# Fitting a nanobody to a HEPN domain protein

How do you grip a surface where greasy side chains sit beside amides and acids? Covering the nonpolar parts pays, but any polar group buried along the way needs a partner to replace the water it loses. That is the problem posed by this patch of helices and loops on a HEPN domain protein from Methanobrevibacter.

The target sequence, possibly one domain of a larger protein: MGFDWNKFYDVGIFLLDYSDKEEYQRSGIGRLYYACFGESRLYYEKAFLSVLPSKDSHSILIATLENSIYEEEQELGEYLHKLRNSRNRADYGVKLKRYDVNNSRNNAKLILKLLDEFYRNPVRPI

The starting nanobody: QVQLQESGGGLVQAGGSLRLSCAASGSSLNLKHVGWYRQAPGKQREFVAISVSGAEGYAGSVKGRFTISRDNAKNTVYLQMNSLEPEDTAVYYCNVRNKGRRYWGQGTQVTVSA

Co-folded model of the target and the binder:
Amino acid sequence: MGFDWNKFYDVGIFLLDYSDKEEYQRSGIGRLYYACFGESRLYYEKAFLSVLPSKDSHSILIATLENSIYEEEQELGEYLHKLRNSRNRADYGVKLKRYDVNNSRNNAKLILKLLDEFYRNPVRPI
Amino acid sequence: QVQLQESGGGLVQAGGSLRLSCAASGSSLNLKHVGWYRQAPGKQREFVAISVSGAEGYAGSVKGRFTISRDNAKNTVYLQMNSLEPEDTAVYYCNVRNKGRRYWGQGTQVTVSA
């Protein structure tokens, strides 16, 4: 059993709630994204029976999910894509937008909820 | 609108090779996300390979044997399939994403005999 990426979700929420200062908001978004990326990668490896490449793993994960034949995986990929865009702005952008913070909370929660549902009710046929 | 046409399928003996082609046509083509999928009889369509702006991902069962590539000047995607096994028998579909929409070809049959 490896690192529990859900612990990064808890850290992310804590940072967003602790302070409205940009350094906490930007860092919080970063943790939310890595929580969701880590859990989505674990799902991908089991569902696609494949390991992500060491280069461009984020882009490959998102694109593969977005292009899935299963609508549930497409939805996961789309939300992960939106969250990655918010993380990119939080990491590299000159200005952090209020909707990036709000959307990051909502998208991260939804992504982890979707993944939990996928484990309980598999998307792919048995 | 994008139209995809696969070709290059056929019958090959185990250990052999095939090269599939997928020609894309249509207006305003910008093919950043291209991929190959396959569907064996009685199974669901499954992921084979994807190319995203030059990065490549492969299903574990084909890694090291299959190579995705593309020629942007010809709007064509390729799948080089080496060391073919009977388990690779399937209809192979190309897939592209253009301006937020996904397009599928009609497929090309690959049959690998023992």

Numbering runs sequentially along each chain, with no antibody scheme applied. All structures and outcomes here are computed predictions, and real binding may differ. Each design makes one substitution in the current lead, the best nanobody so far.

## R102K

Q: Can lysine stand in for arginine in the nanobody's CDR3 loop?

A: R102K is expected to hurt. R102 hydrogen-bonds to the target's Q74 and the backbone of E66 and S68, while resting against N67. With lysine, no reliable binding pose emerges. In this setting, arginine's branched tip may bridge partners that a single amine cannot.

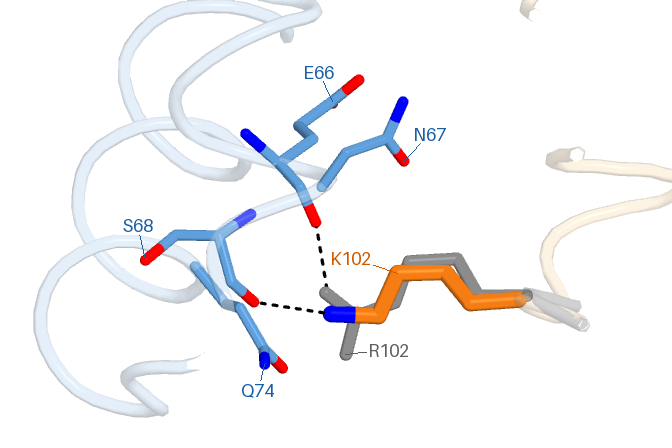
R102K near target E66, N67, S68 and Q74, with the old side chain gray, the new one orange and target residues blue. The close-ups each come from a single predicted structure, whose polar contacts are dashed; the description keeps to bonds found in a majority of the models.

## I50N

Q: What happens when an isoleucine in CDR2 turns polar?

A: I50N is predicted to diminish binding sharply. I50 lies against the target's I60 and A63, and the variant has no dependable placement. An amide is probably a poor cover for these nonpolar side chains.

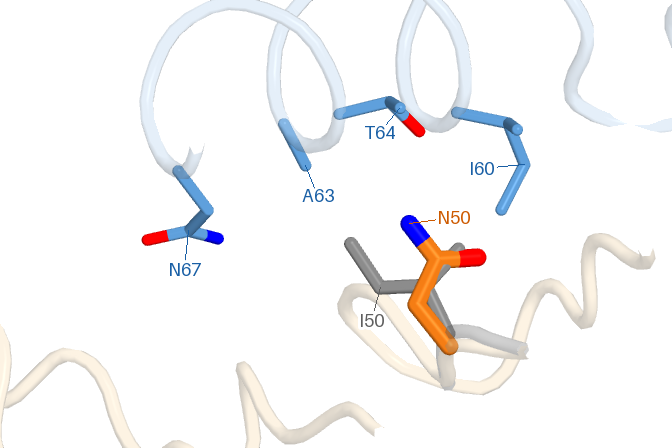
I50N, overlaid on the earlier pose, with target I60, A63, T64 and N67.

## H33N

Q: How does asparagine compare with histidine in CDR1?

A: H33N scores above the starting design. H33 only grazes the target's A63 and N67, whereas N33 hydrogen-bonds to N67. Amides can both donate and accept hydrogen bonds, which likely makes these two good partners. This becomes the current lead.

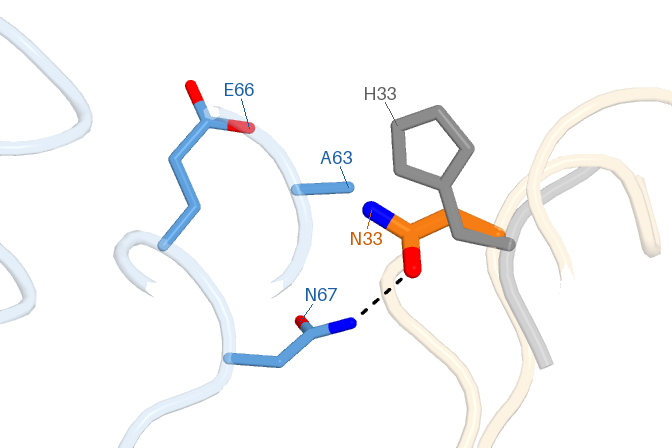
H33N beside target A63, E66 and N67.

## A59S

Q: Does a hydroxyl at CDR2 position 59 make a difference?

A: A59S is predicted to be tolerated, with no clear gain. Either side chain merely brushes the target's S50. A hydrogen bond appears elsewhere, between nanobody N95 and target N67, without shifting the outcome. The current lead keeps alanine.

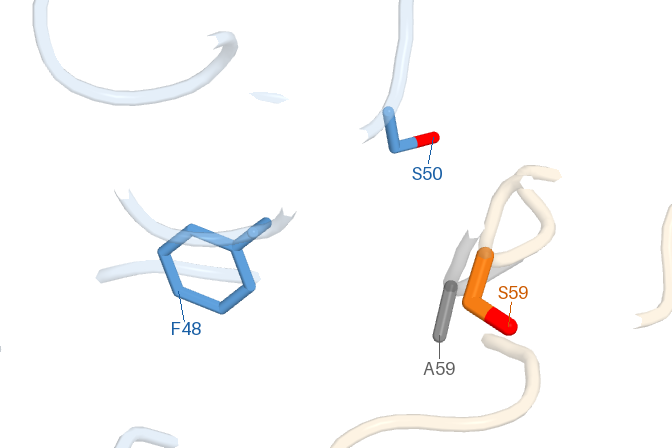
A59S with target F48 and S50.

## Y58N

Q: What if the neighboring tyrosine gives up its ring?

A: Y58N scores about level with the current lead. Both residues hydrogen-bond to the target's S50 through their own backbone, so the ring seems to add little. The substitution is not carried forward.

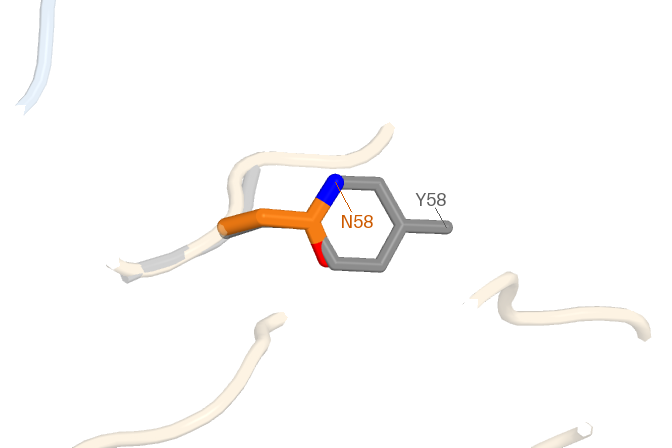
Y58N, with no target residue close enough to be drawn.

## V52W

Q: How does tryptophan fare in place of a CDR2 valine?

A: V52W is expected to hurt badly. V52 nestles against the target's S59, I60 and A63, but the tryptophan variant cannot be placed with confidence. The indole is probably too large for a spot that valine already fills.

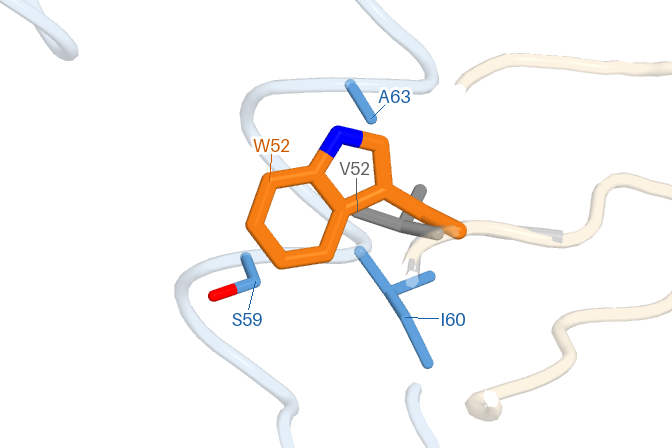
V52W facing target S59, I60 and A63.

## R97Y

Q: What comes of trading a CDR3 charge for an aromatic ring?

A: R97Y is predicted to boost binding. R97 forms a salt bridge with the target's E78 and hydrogen-bonds to the backbone of E66. Tyrosine gives up both, but still leans on E66 and offers E78 a hydrogen bond.

Nearby, nanobody N33 now touches target A63 and bonds to its backbone, while nanobody N95 bonds to target N67. The benefit may therefore come from a better fit across the whole patch. The current lead now carries H33N and R97Y.

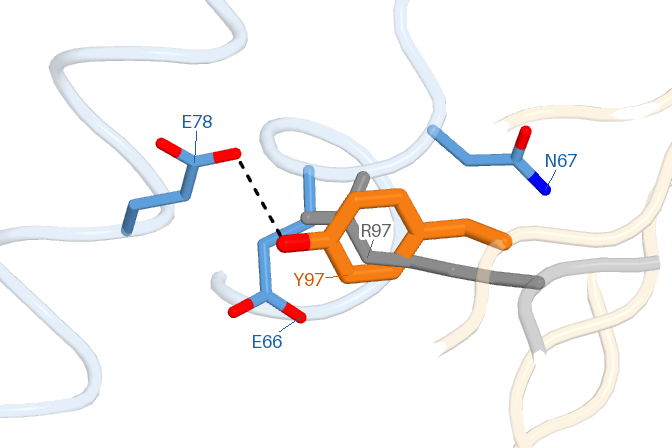
R97Y with target E66, N67 and E78.

## G57H

Q: What does histidine do in place of a CDR2 glycine?

A: G57H is computed to be strongly unfavorable. G57 makes only glancing contact with the target's I60, and the variant yields no trustworthy pose. There may be no room for a side chain, or the loop may need glycine's backbone flexibility.

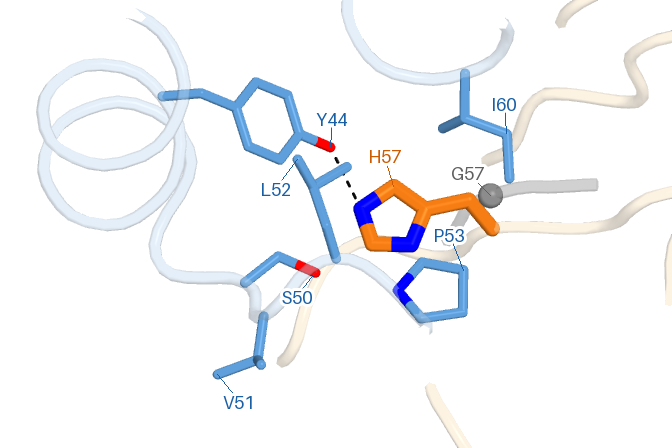
G57H among target Y44, S50, V51, L52, P53 and I60.

## N95D

Q: Can an acid replace an amide in CDR3?

A: N95D is predicted to be highly damaging. N95 hydrogen-bonds to both the side chain and backbone of target N67, which D95 hardly reaches. Nanobody N33 also loses its hold on A63 and N67, and new contacts from R102 do not compensate. Aspartate lacks the amide's hydrogen bond donor, a plausible reason the network unravels.

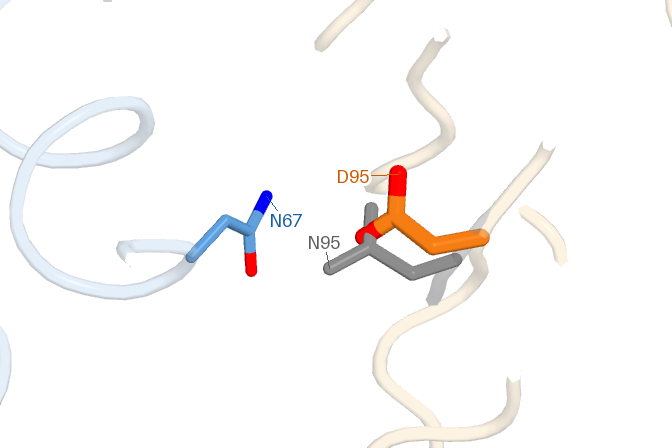
N95D next to target N67.

## G35R

Q: What is the effect of arginine at a CDR1 glycine?

A: G35R scores far below the current lead. G35 sits at the very edge of contact with target N67, and with arginine no convincing complex forms. A long, charged side chain probably crowds the bonds around N67.

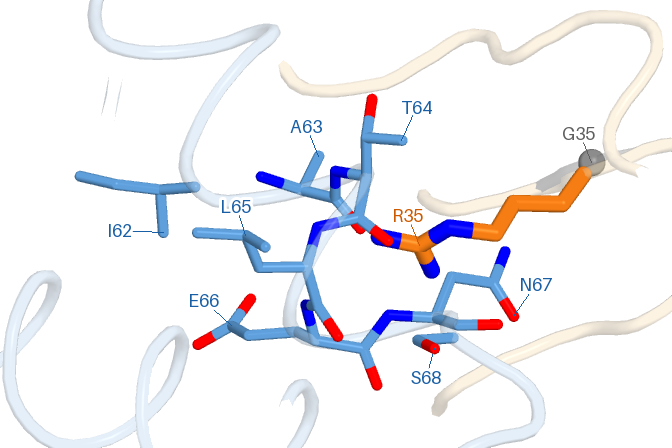
G35R, superimposed on the earlier pose, with target residues I62 through S68.

## G57Y

Q: How does tyrosine do at position 57?

A: G57Y is expected to hurt severely. Glycine's faint contact with target I60 gives way to an uncertain pose. As with histidine, the ring may simply not fit.

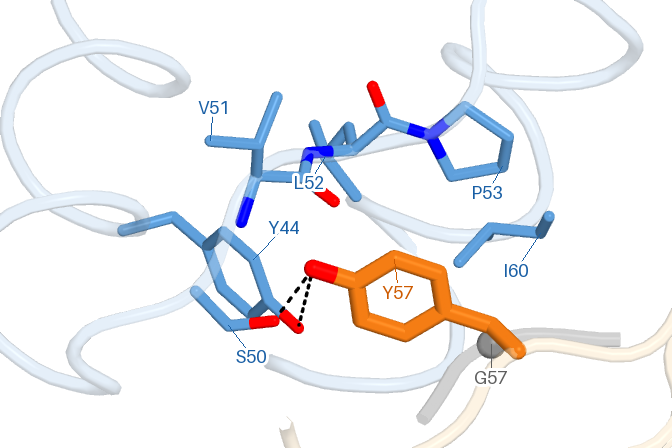
G57Y among target Y44, S50, V51, L52, P53 and I60.

## R102K alongside N33 and Y97

Q: What does lysine at 102 do in the current lead?

A: This time R102K is predicted to be advantageous. Here R102 bonds to the target's E66 backbone and Q74, and forms a salt bridge with E78. K102 keeps a bond to Q74, settles against N67 and S68, and bonds to the S68 backbone. Nanobody Y97 gains packing against Q74 and E78, and framework Y37 adds a bond to N67, though I50 loses touch with target I60.

The slimmer lysine may let tyrosine settle in, but these designs cannot separate the influence of Y97 from that of N33. A substitution's value evidently depends on its surroundings. R102K joins the current lead.

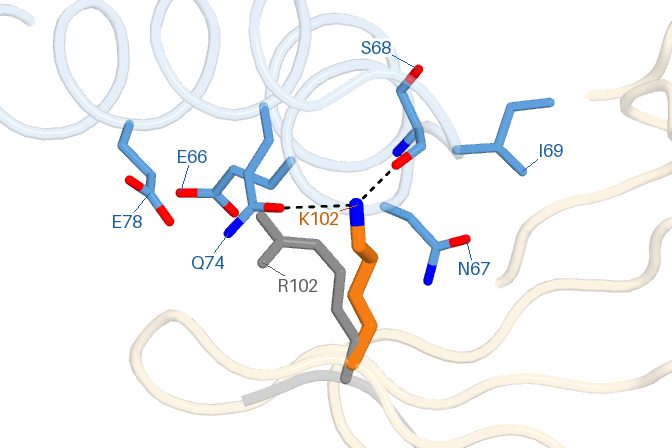
R102K with target E66, N67, S68, I69, Q74 and E78.

## G57V

Q: What about a compact, nonpolar side chain at 57?

A: G57V is predicted to diminish binding greatly. Where glycine skims target I60, valine leaves the pose unresolved. Since both rings fare similarly, the position appears to need glycine's tiny size or its flexibility.

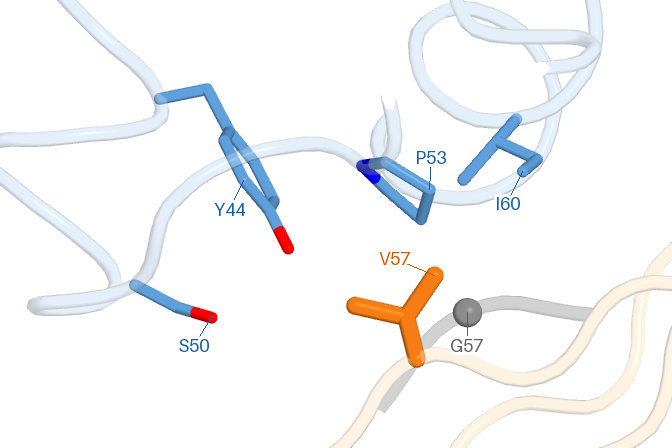
G57V near target Y44, S50, P53 and I60.

## G100L

Q: How does leucine affect the CDR3 loop at position 100?

A: G100L is computed to be very unfavorable. The G100 backbone hydrogen-bonds to target Q74, while L100 makes no lasting contact. Nanobody I50 regains I60, but Y37 loses a bond to N67, Y97 its packing on E78, and K102 its packing on S68. Glycine probably permits a loop shape that supports these contacts.

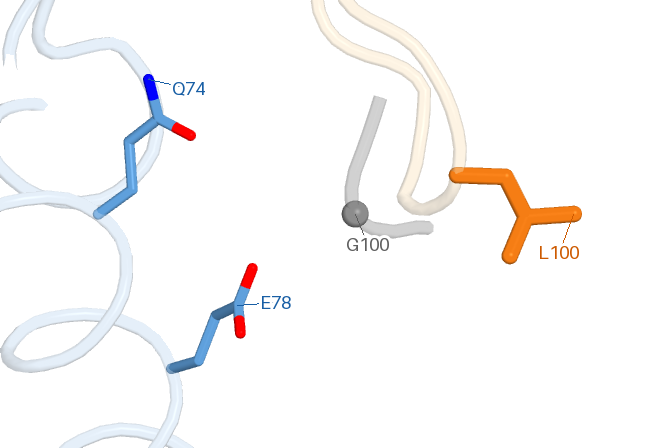
G100L with target Q74 and E78.

## Y97W

Q: What does a larger ring do at 97?

A: Y97W scores well below the current lead. Y97 lies across the target's E66, N67, Q74 and E78 and hydrogen-bonds to E78. W97 retains only E66, and nanobody N33 loses A63 and N67. Tyrosine's size and hydroxyl seem to matter more than aromatic character alone.

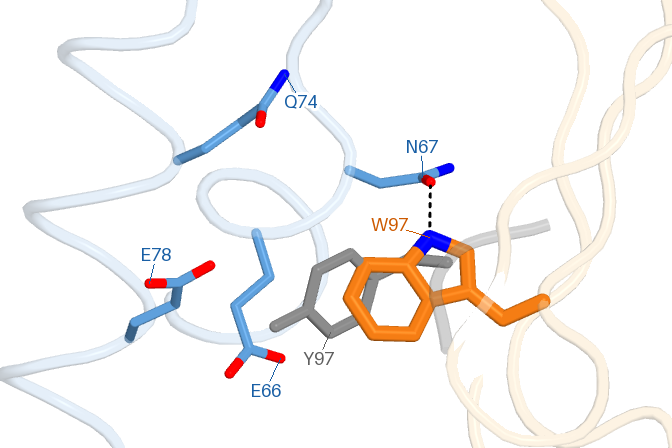
Y97W with target E66, N67, Q74 and E78.

## N33V

Q: Can a nonpolar residue serve at 33?

A: N33V is expected to hurt. Valine still touches target A63 but cannot make asparagine's bonds to the A63 backbone and N67. Nanobody I50 trades N67 for I60, Y37 drops a bond to N67, and Q44 leaves target P125. Together with histidine, this suggests the spot favors a small hydrogen-bonding group.

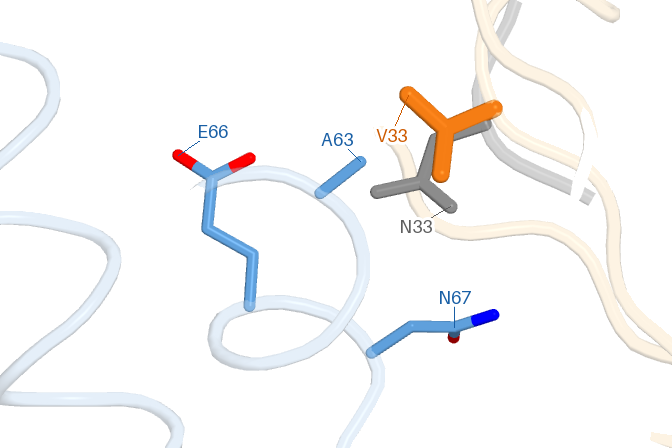
N33V beside target A63, E66 and N67.

## N95F

Q: How does phenylalanine compare with the amide at 95?

A: N95F is predicted to be severely damaging. F95 rests on target N67 but forms neither of asparagine's hydrogen bonds. Nanobody I50 recovers I60, yet N33 loses A63 and N67, just as it does with aspartate. The amide at 95 appears to support its neighbor's contacts too.

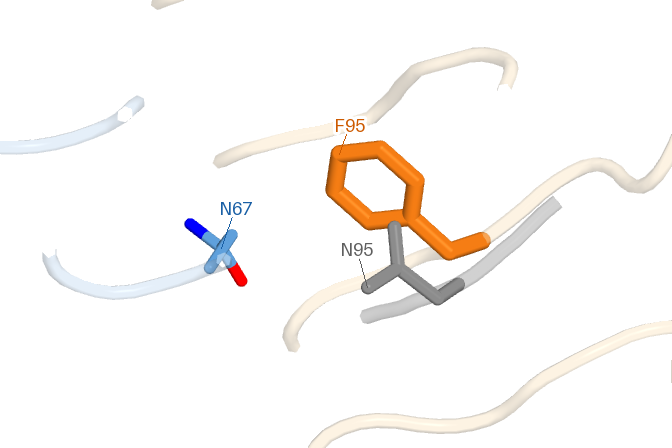
N95F next to target N67.

## What this target wants

The best design combines H33N, R97Y and R102K. It scores far above the start, with a confidently predicted interface.

Its sequence: QVQLQESGGGLVQAGGSLRLSCAASGSSLNLKNVGWYRQAPGKQREFVAISVSGAEGYAGSVKGRFTISRDNAKNTVYLQMNSLEPEDTAVYYCNVYNKGRKYWGQGTQVTVSA

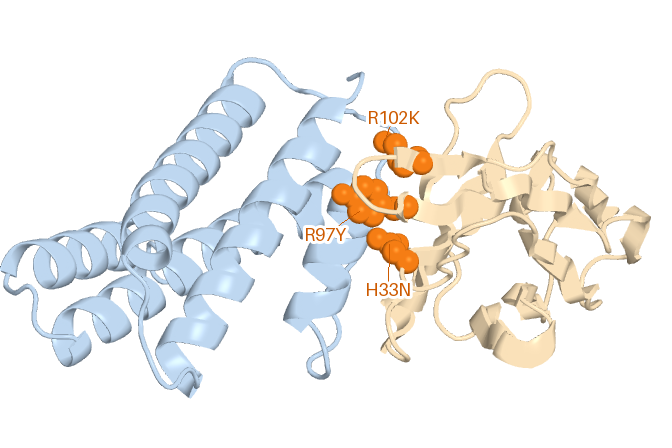
The final complex, with the target pale blue, the nanobody pale orange and the side chains changed from the start as orange spheres.

The predictions favor surrounding the target's N67 with neutral hydrogen-bonding partners: asparagines at nanobody positions 33 and 95, joined by Y37. Toward the target's E66, Q74 and E78, they favor tyrosine at 97. Lysine at 102, reaching S68 and Q74, is preferred only once N33 and Y97 are present.

The target's stretch from S59 to T64 suits modest nonpolar side chains such as the nanobody's I50 and V52. Framework residues extend the interface, with F47 on target F48 and T64, and R45 and W104 on I69, though none is varied here. Nanobody positions 58 and 59 tolerate the changes tried.

The predictions argue against an amide at 50, tryptophan at 52 or 97, losing the amides at 33 and 95, and replacing the glycines at 35, 57 and 100. A residue that makes little contact is not necessarily an invitation to add a bigger one.